# Residue replacements in a minibinder against a Peptidase M15A C-terminal domain-containing protein

The target was a Peptidase M15A C-terminal domain-containing protein from Prevotellaceae.

Target sequence: MEQILQLNSETHLSSHFVLGEFTRSKYPEVYNIPSHQAIAHLKNLCRWLEVLRERAAQPIVINSGYRSPQLNKRVGGAPTSNHLTGCAADIRTSGMEQAITYAAILLAYARESQQEFDELLIEKNRYGAVWLHFAVRPSTPSASPGNASPSTPSPSSKNRHKVAFIQA

Starting binder sequence: MYRITPERARFLVDAFPDFDVEVYARYSDGRLVLVIIITDADGRNALRIRLDIEPDDDDRAEFEAVVAEILRRLEERR

All structures and outcomes were computed, and none was confirmed by experiment.

## A to T at position 15, A to S at position 41 and D to E at position 52

This form of the binder was predicted to grip the target more tightly than the starting design and became the reference. In the first helix, A15 had only grazed target I100 and A104, whereas T15 packed against I100. Loop position 41 made no lasting contact with either residue, and E52 in the third strand merely brushed target K124. Binder D40 also gained a salt bridge to target R111. Better hydrophobic contact and the new charge pair may have helped, but no replacement was tested alone.

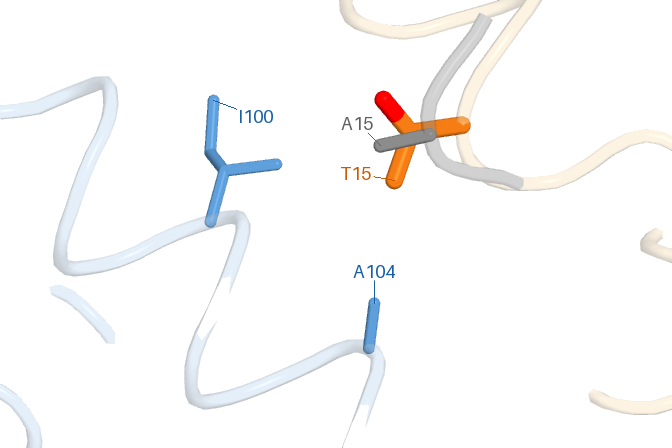
A to T at position 15 is shown near target I100 and A104, with the old side chain gray, the new one orange and target residues blue. Only one of the repeated predictions is pictured each time, with dashes for its possible hydrogen bonds; the text goes by what most predictions agree on, which may be fewer bonds.

## F to Y at position 19, R to M at position 44 and L to D at position 47

Predicted binding was judged far worse, and the reference was kept. The variant could not be placed reliably on the target. In the reference, loop residue F19 had lain against target L107 and R111, and loop residue R44 had bonded to target Q114 and E116. L47 in the third strand had rested on target A103, L120 and I122. Burying a carboxylate in that hydrophobic patch would probably be costly, though the other replacements may have contributed.

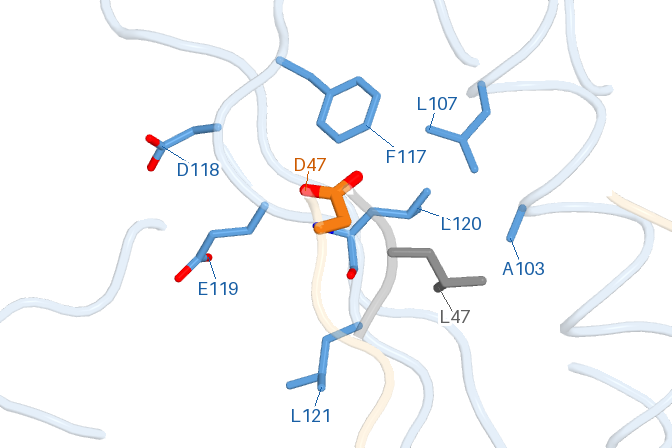
L to D at position 47 is shown on the earlier design's pose, near target A103, L107, L120 and L121.

## L to V at position 12 and A to Y at position 25

This variant showed essentially unchanged predicted binding and was not adopted. The shorter V12 in the first helix barely reached target I100, which L12 had packed against. In the first strand, Y25 kept a backbone hydrogen bond to target A164 but lost the one to I166. Neither lost contact appeared essential.

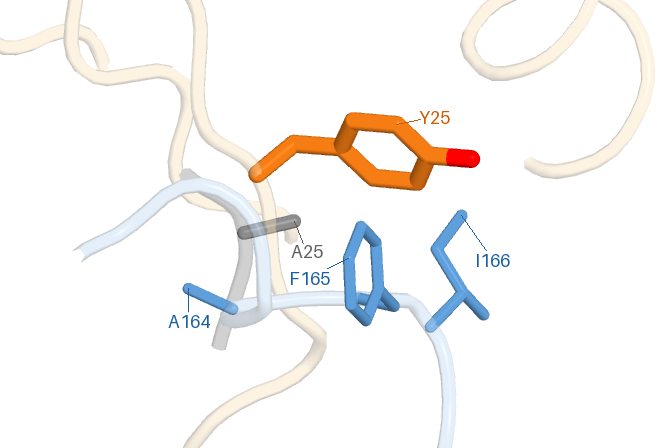
A to Y at position 25 is shown near target A164, F165 and I166, with the old binder laid onto the new pose.

## Y to D at position 2, T to A at position 15 and A to P at position 25

For this binder, the modelled association was on par with the reference, which was retained. Near the N terminus, D2 exchanged packing on target M96 and K124 for a backbone hydrogen bond to K124, and A15 only grazed target I100. P25, lacking an amide hydrogen, lost its backbone bonds to target A164 and I166. The pose shifted, and binder E22 and V23 also lost contacts. The contacts did not explain why so much was tolerated, but the result argued against crediting T15 alone for the earlier gain.

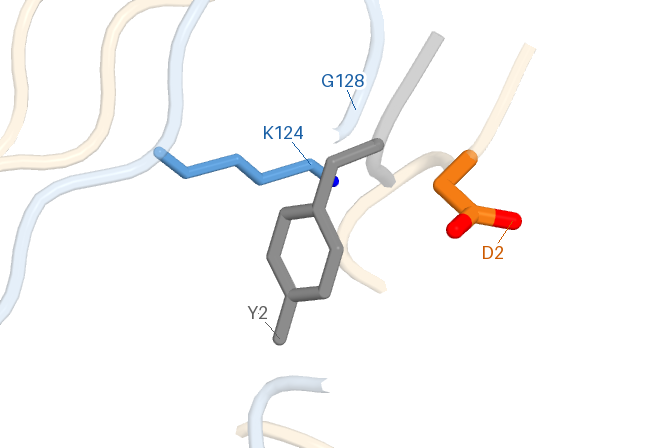
Y to D at position 2 is shown near target K124 and G128, with the old binder laid onto the new pose.

## Y to Q at position 2, F to L at position 16 and R to F at position 26

The binder's predicted hold on the target was weaker, and the variant was discarded. Q2 lay against target G95 instead of M96 and K124. Loop residue L16 kept target A104 and L107 but lost I100, while binder F19 lost target R111. F26 in the first strand kept target I166 and added A168. Gains elsewhere did not compensate. Since the Y2 ring had been dispensable in the previous variant, thinner coverage of the target helix was a plausible, unproven cause.

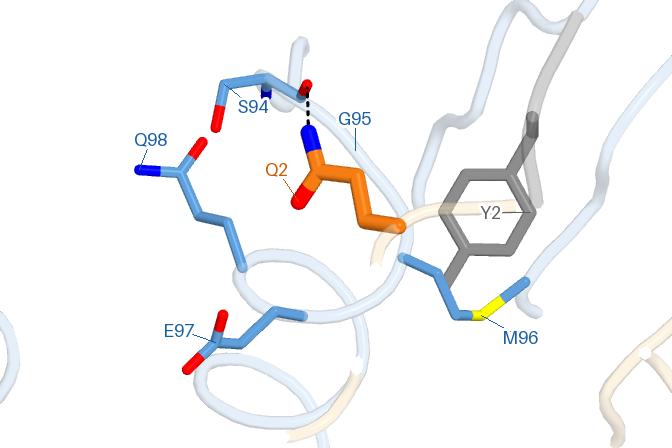
Y to Q at position 2 is shown near target G95, M96 and E97, with the old binder laid onto the new pose.

## F to I at position 19, A to L at position 46 and R to P at position 48

This variant lost much of its predicted affinity, had no dependable binding pose and was dropped. In the reference, F19 had covered target L107 and R111, and A46 in the third strand had lightly touched target L107, F117 and L120. The R48 backbone had paired with target L120 and I122. Proline could have broken that pairing, and leucine could have crowded position 46. Both variants lacking F19 had now fared far worse, although always with other replacements.

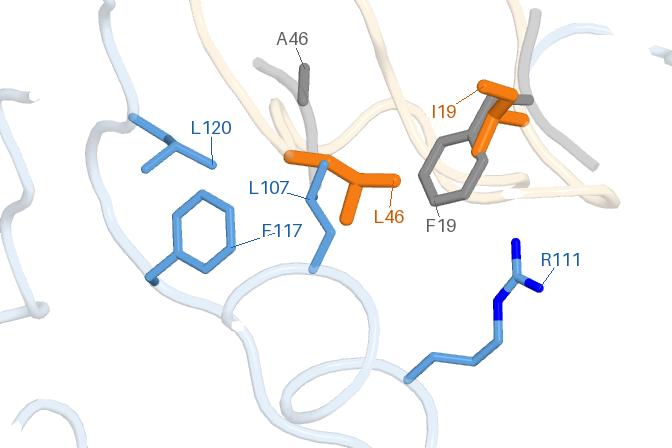
F to I at position 19 and A to L at position 46 are shown on the earlier design's pose, near target L107, R111, F117 and L120.

## R to E at position 8, R to H at position 48 and L to V at position 51

This form was predicted to grip the target more tightly and became the reference. E8 in the first helix packed against target M96, where R8 had lacked a stable contact. H48 preserved the backbone bonds to target L120 and I122. V51, whose branched side chain suits a strand, lay against target K124, whereas L51 had only skimmed M96. Binder R3 gained a backbone bond to target K124, and R50 gained packing on target L121. The benefit may have come from closer seating along this strand.

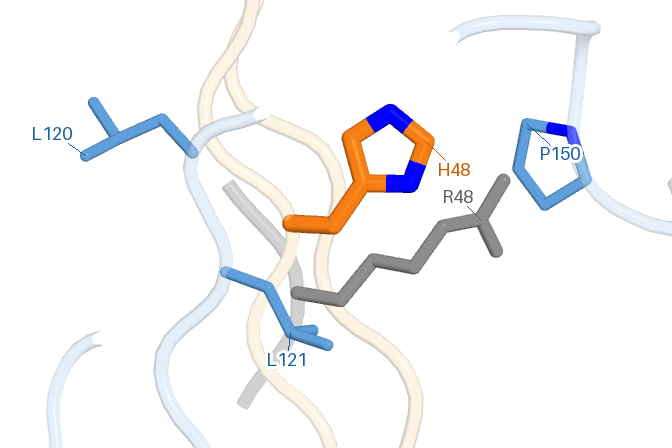
R to H at position 48 is shown near target L120, L121 and P150.

## D to Y at position 20 and V to E at position 51

Predicted binding was judged equivalent, so the reference stood. In the first strand, D20 had scarcely met target K158 and N159, while Y20 packed on target P153, S157 and K158 and bonded to the S157 backbone. E51 kept the contact with target K124, and binder F19 lost target R111. The extra contact with this target loop brought no net benefit.

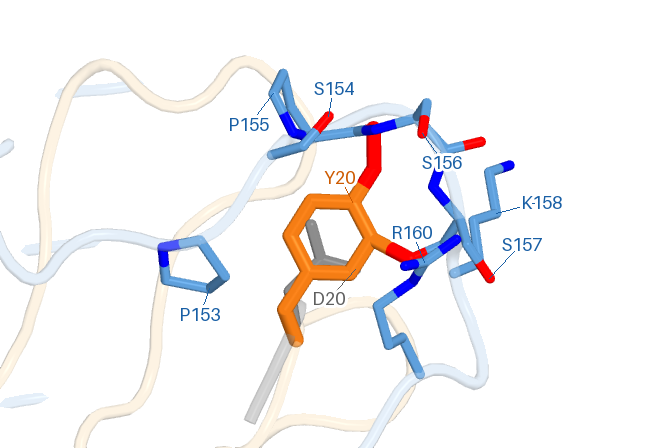
D to Y at position 20 is shown near target P153, S157 and K158.

## R to A at position 3 and A to S at position 46

This variant showed better predicted binding and became the reference. A3 in the N-terminal loop kept the backbone bond to target K124, and S46, like alanine, only grazed target L107, F117 and L120. Binder D42 gained packing on target P153, while F19 lost target R111. These small changes did not explain the gain, although removing a positive charge near target K124 may have helped.

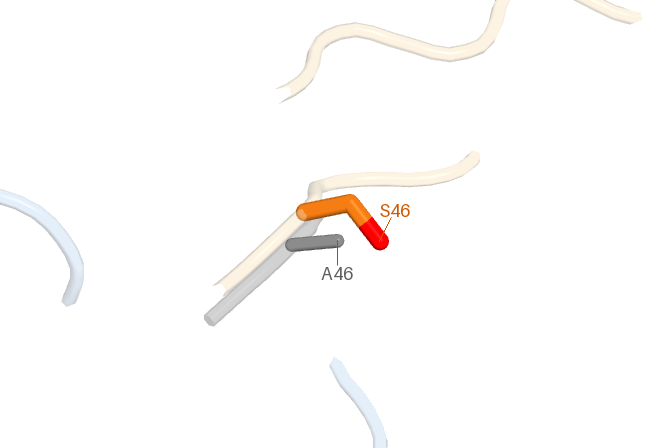
A to S at position 46 is shown, with no target residue close enough to be drawn.

## E to R at position 7 and G to D at position 30

The modelled association of this binder matched that of the reference, which was kept. R7 in the first helix formed a salt bridge with target E97, where E7 had made no lasting contact. Loop position 30 remained out of contact, and binder D42 lost target P153. The new charge pair may have been too exposed to water to add much.

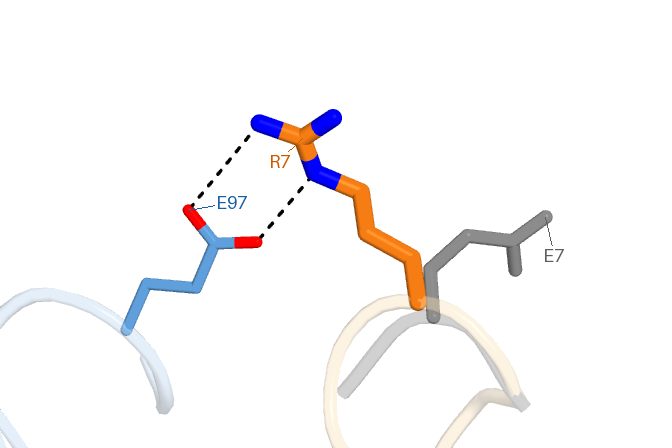
E to R at position 7 is shown near target E97.

## L to T at position 32 and I to L at position 53

The predicted hold was about the same, and neither replacement was carried forward. These positions, in the second and third strands, made no stable target contact before or after, consistent with the outcome. Elsewhere, binder Y27 gained a backbone bond to target I166, V67 gained packing on target V163, and D42 lost target P153.

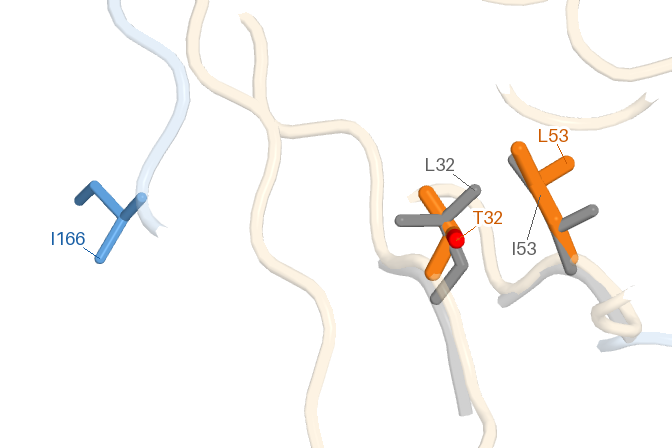
L to T at position 32 and I to L at position 53 are shown with target I166.

## F to L at position 11, H to N at position 48 and R to I at position 50

This variant kept its predicted affinity despite a shifted pose, and the reference remained. L11 in the first helix covered target E97 and I100 as F11 had. N48 retained its backbone bonds and added packing on target L121. I50 lost L121 and a salt bridge to target E123 but still paired with target I122 and K124, while binder D18 gained a salt bridge to target R111. Backbone pairing apparently mattered more than side-chain identity at positions 48 and 50.

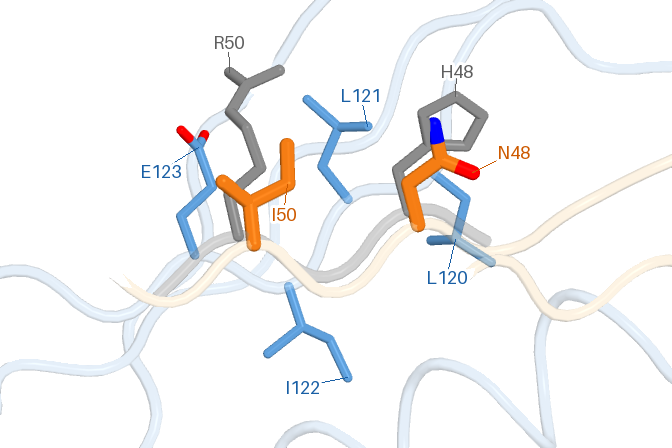
R to I at position 50 and H to N at position 48 are shown near target L120, L121, I122 and E123.

## A to P at position 25 and V to L at position 35

This form was predicted to grip about as tightly as the reference and was not adopted. A25 had by now only loose contact with target A164 through Q167, and P25 packed against target V163 and F165. Position 35 in the second strand stayed out of contact. Proline was thus tolerated a second time at position 25, suggesting that backbone pairing there was optional.

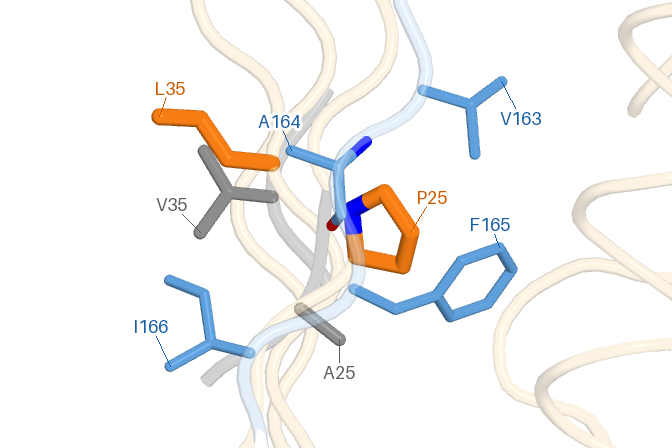
A to P at position 25 and V to L at position 35 are shown with target V163, A164, F165 and I166.

## V to I at position 21, H to R at position 48 and E to D at position 52

Predicted binding was judged comparable, leaving the reference in place. I21 in the first strand lost the backbone bonds of V21 to target R160 and K162. R48 kept its strand pairing and packed on target L121. D52 kept a backbone bond to target K124 but lost N125, and binder E54 gained a salt bridge to target R126. Restoring both starting residues without a net loss suggested that neither H48 nor E52 was essential.

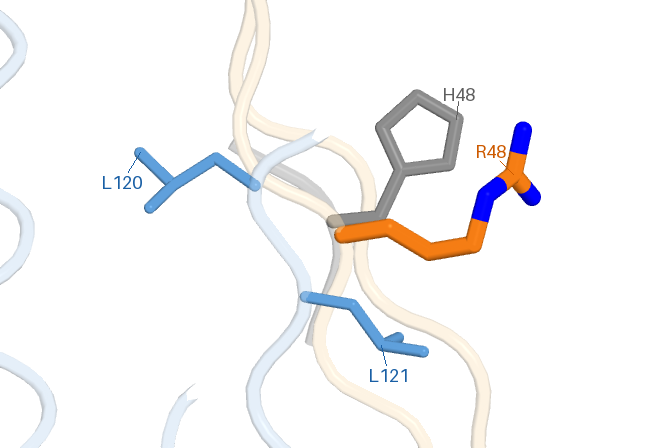
H to R at position 48 is shown near target L120 and L121.

## I to V at position 49 and E to Q at position 52

This variant showed no clear change in predicted binding and was set aside. V49 in the third strand still packed against target M96 and I122, so a smaller branched hydrophobe appeared sufficient. Q52 lost the backbone bond to target K124 and the packing on N125. Among other changes, binder F16 lost target I100 and D18 gained a salt bridge to target R111, so losing that F16 contact was not always costly.

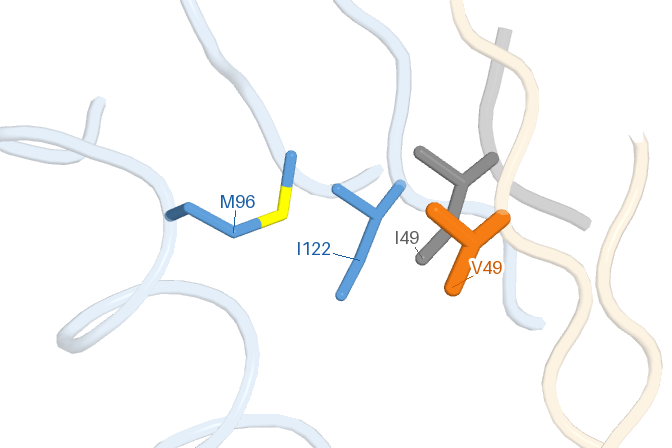
I to V at position 49 is shown near target M96 and I122.

## M to G at position 1 and L to V at position 74

For this binder, the computed association was level with the reference, which was retained. G1 gave up the packing of M1 on target R126 and Y127, while V74 in the second helix still met target H161. Binder A25 gained a backbone bond to target A164, and V67 gained packing on target V163. The terminal methionine appeared dispensable.

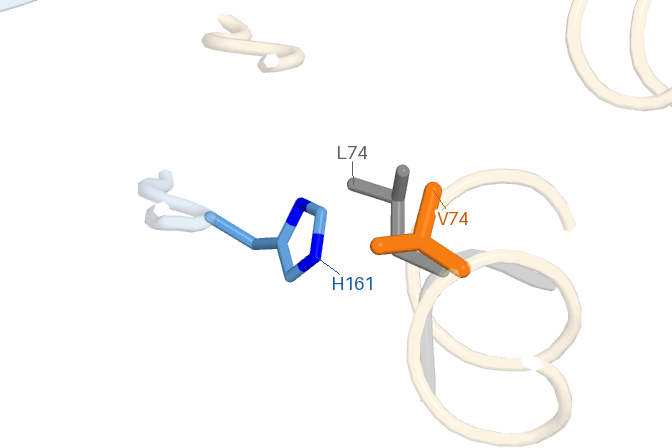
L to V at position 74 is shown near target H161.

## D to A at position 20, V to I at position 21 and L to V at position 74

The predicted hold was essentially unchanged, and the reference stood. A20 still touched target R160 but lost the hydrogen bond to its backbone and the packing on N159. I21 again lost its backbone bonds, and V74 again kept target H161. The pose shifted and a few other contacts lapsed, suggesting that this edge of the interface could rearrange at little cost.

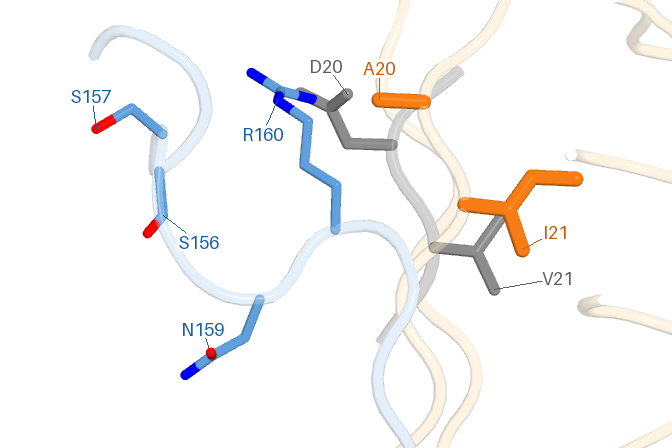
D to A at position 20 and V to I at position 21 are shown near target S156, S157, N159 and R160.

## M to E at position 1, L to F at position 47 and R to K at position 60

This variant lost predicted affinity and was not carried forward. E1 lost target R126 and Y127, as G1 had without penalty, and position 60 in the second helix remained out of contact. F47 kept target A103 and L120 but traded I122 for L107. Binder R44 also lost its hydrogen bond and packing with target Q114. A poor fit of the bulky ring in the leucine site was the likeliest cause, though it was not isolated.

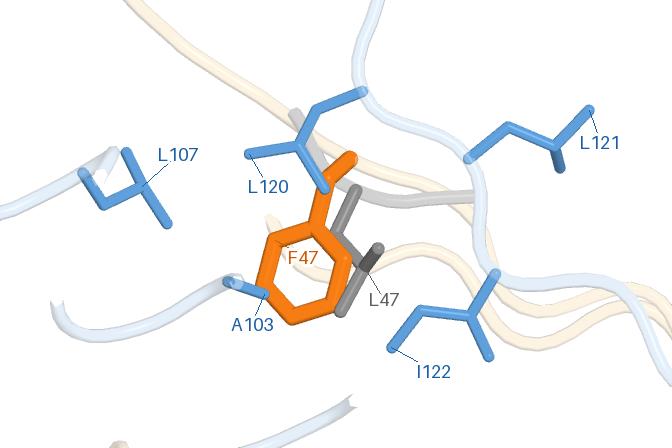
L to F at position 47 is shown near target A103, L107, L120, L121 and I122.

## The resulting design

The best design came from the ninth variant and carried A3, E8, T15, S41, S46, H48, V51 and E52. Its predicted binding was far better than that of the starting design, and its interface was modelled with confidence.

Final binder sequence: MYAITPEEARFLVDTFPDFDVEVYARYSDGRLVLVIIITDSDGRNSLHIRVEIEPDDDDRAEFEAVVAEILRRLEERR

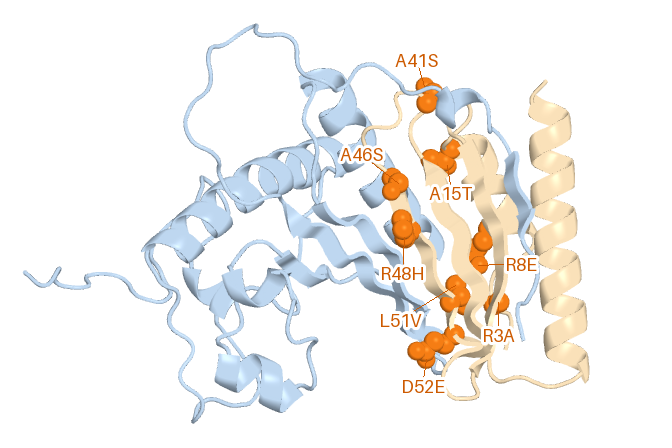
The whole final complex is shown with the target pale blue, the binder pale orange and the side chains that differ from the start as orange spheres.

## What the predictions favored against this target

The predictions favored a binder strand, positions 48 to 52, paired through its backbone with target L120, I122 and K124. R, H and N all served at position 48, and R or I at position 50. Beside them, the favored side chains were aliphatic: leucine at 47 against target A103, L120 and I122, and isoleucine or valine at 49 against target M96 and I122. Small residues, A or S, suited position 46.

The target helix bearing I100, A104 and L107 was covered by binder F11, L12, T15, F16 and F19. Smaller residues were tolerated at 11, 12 and 15, while the predictions supported keeping phenylalanine at 19 and, less firmly, at 16. Binder R44 and N45 supplied polar contacts to the target loop from Q114 to F117, and D40 paired with target R111. The first strand, running along target R160 to I166, was more forgiving at positions 20, 21 and 25.

The predictions argued most for avoiding charge or aromatic bulk at 47, proline at 48, a large residue at 46, and loss of F19 or R44. Each warning rested on variants with several replacements and so remained an inference. An added salt bridge or extra loop contact at the rim gave no reliable predicted gain.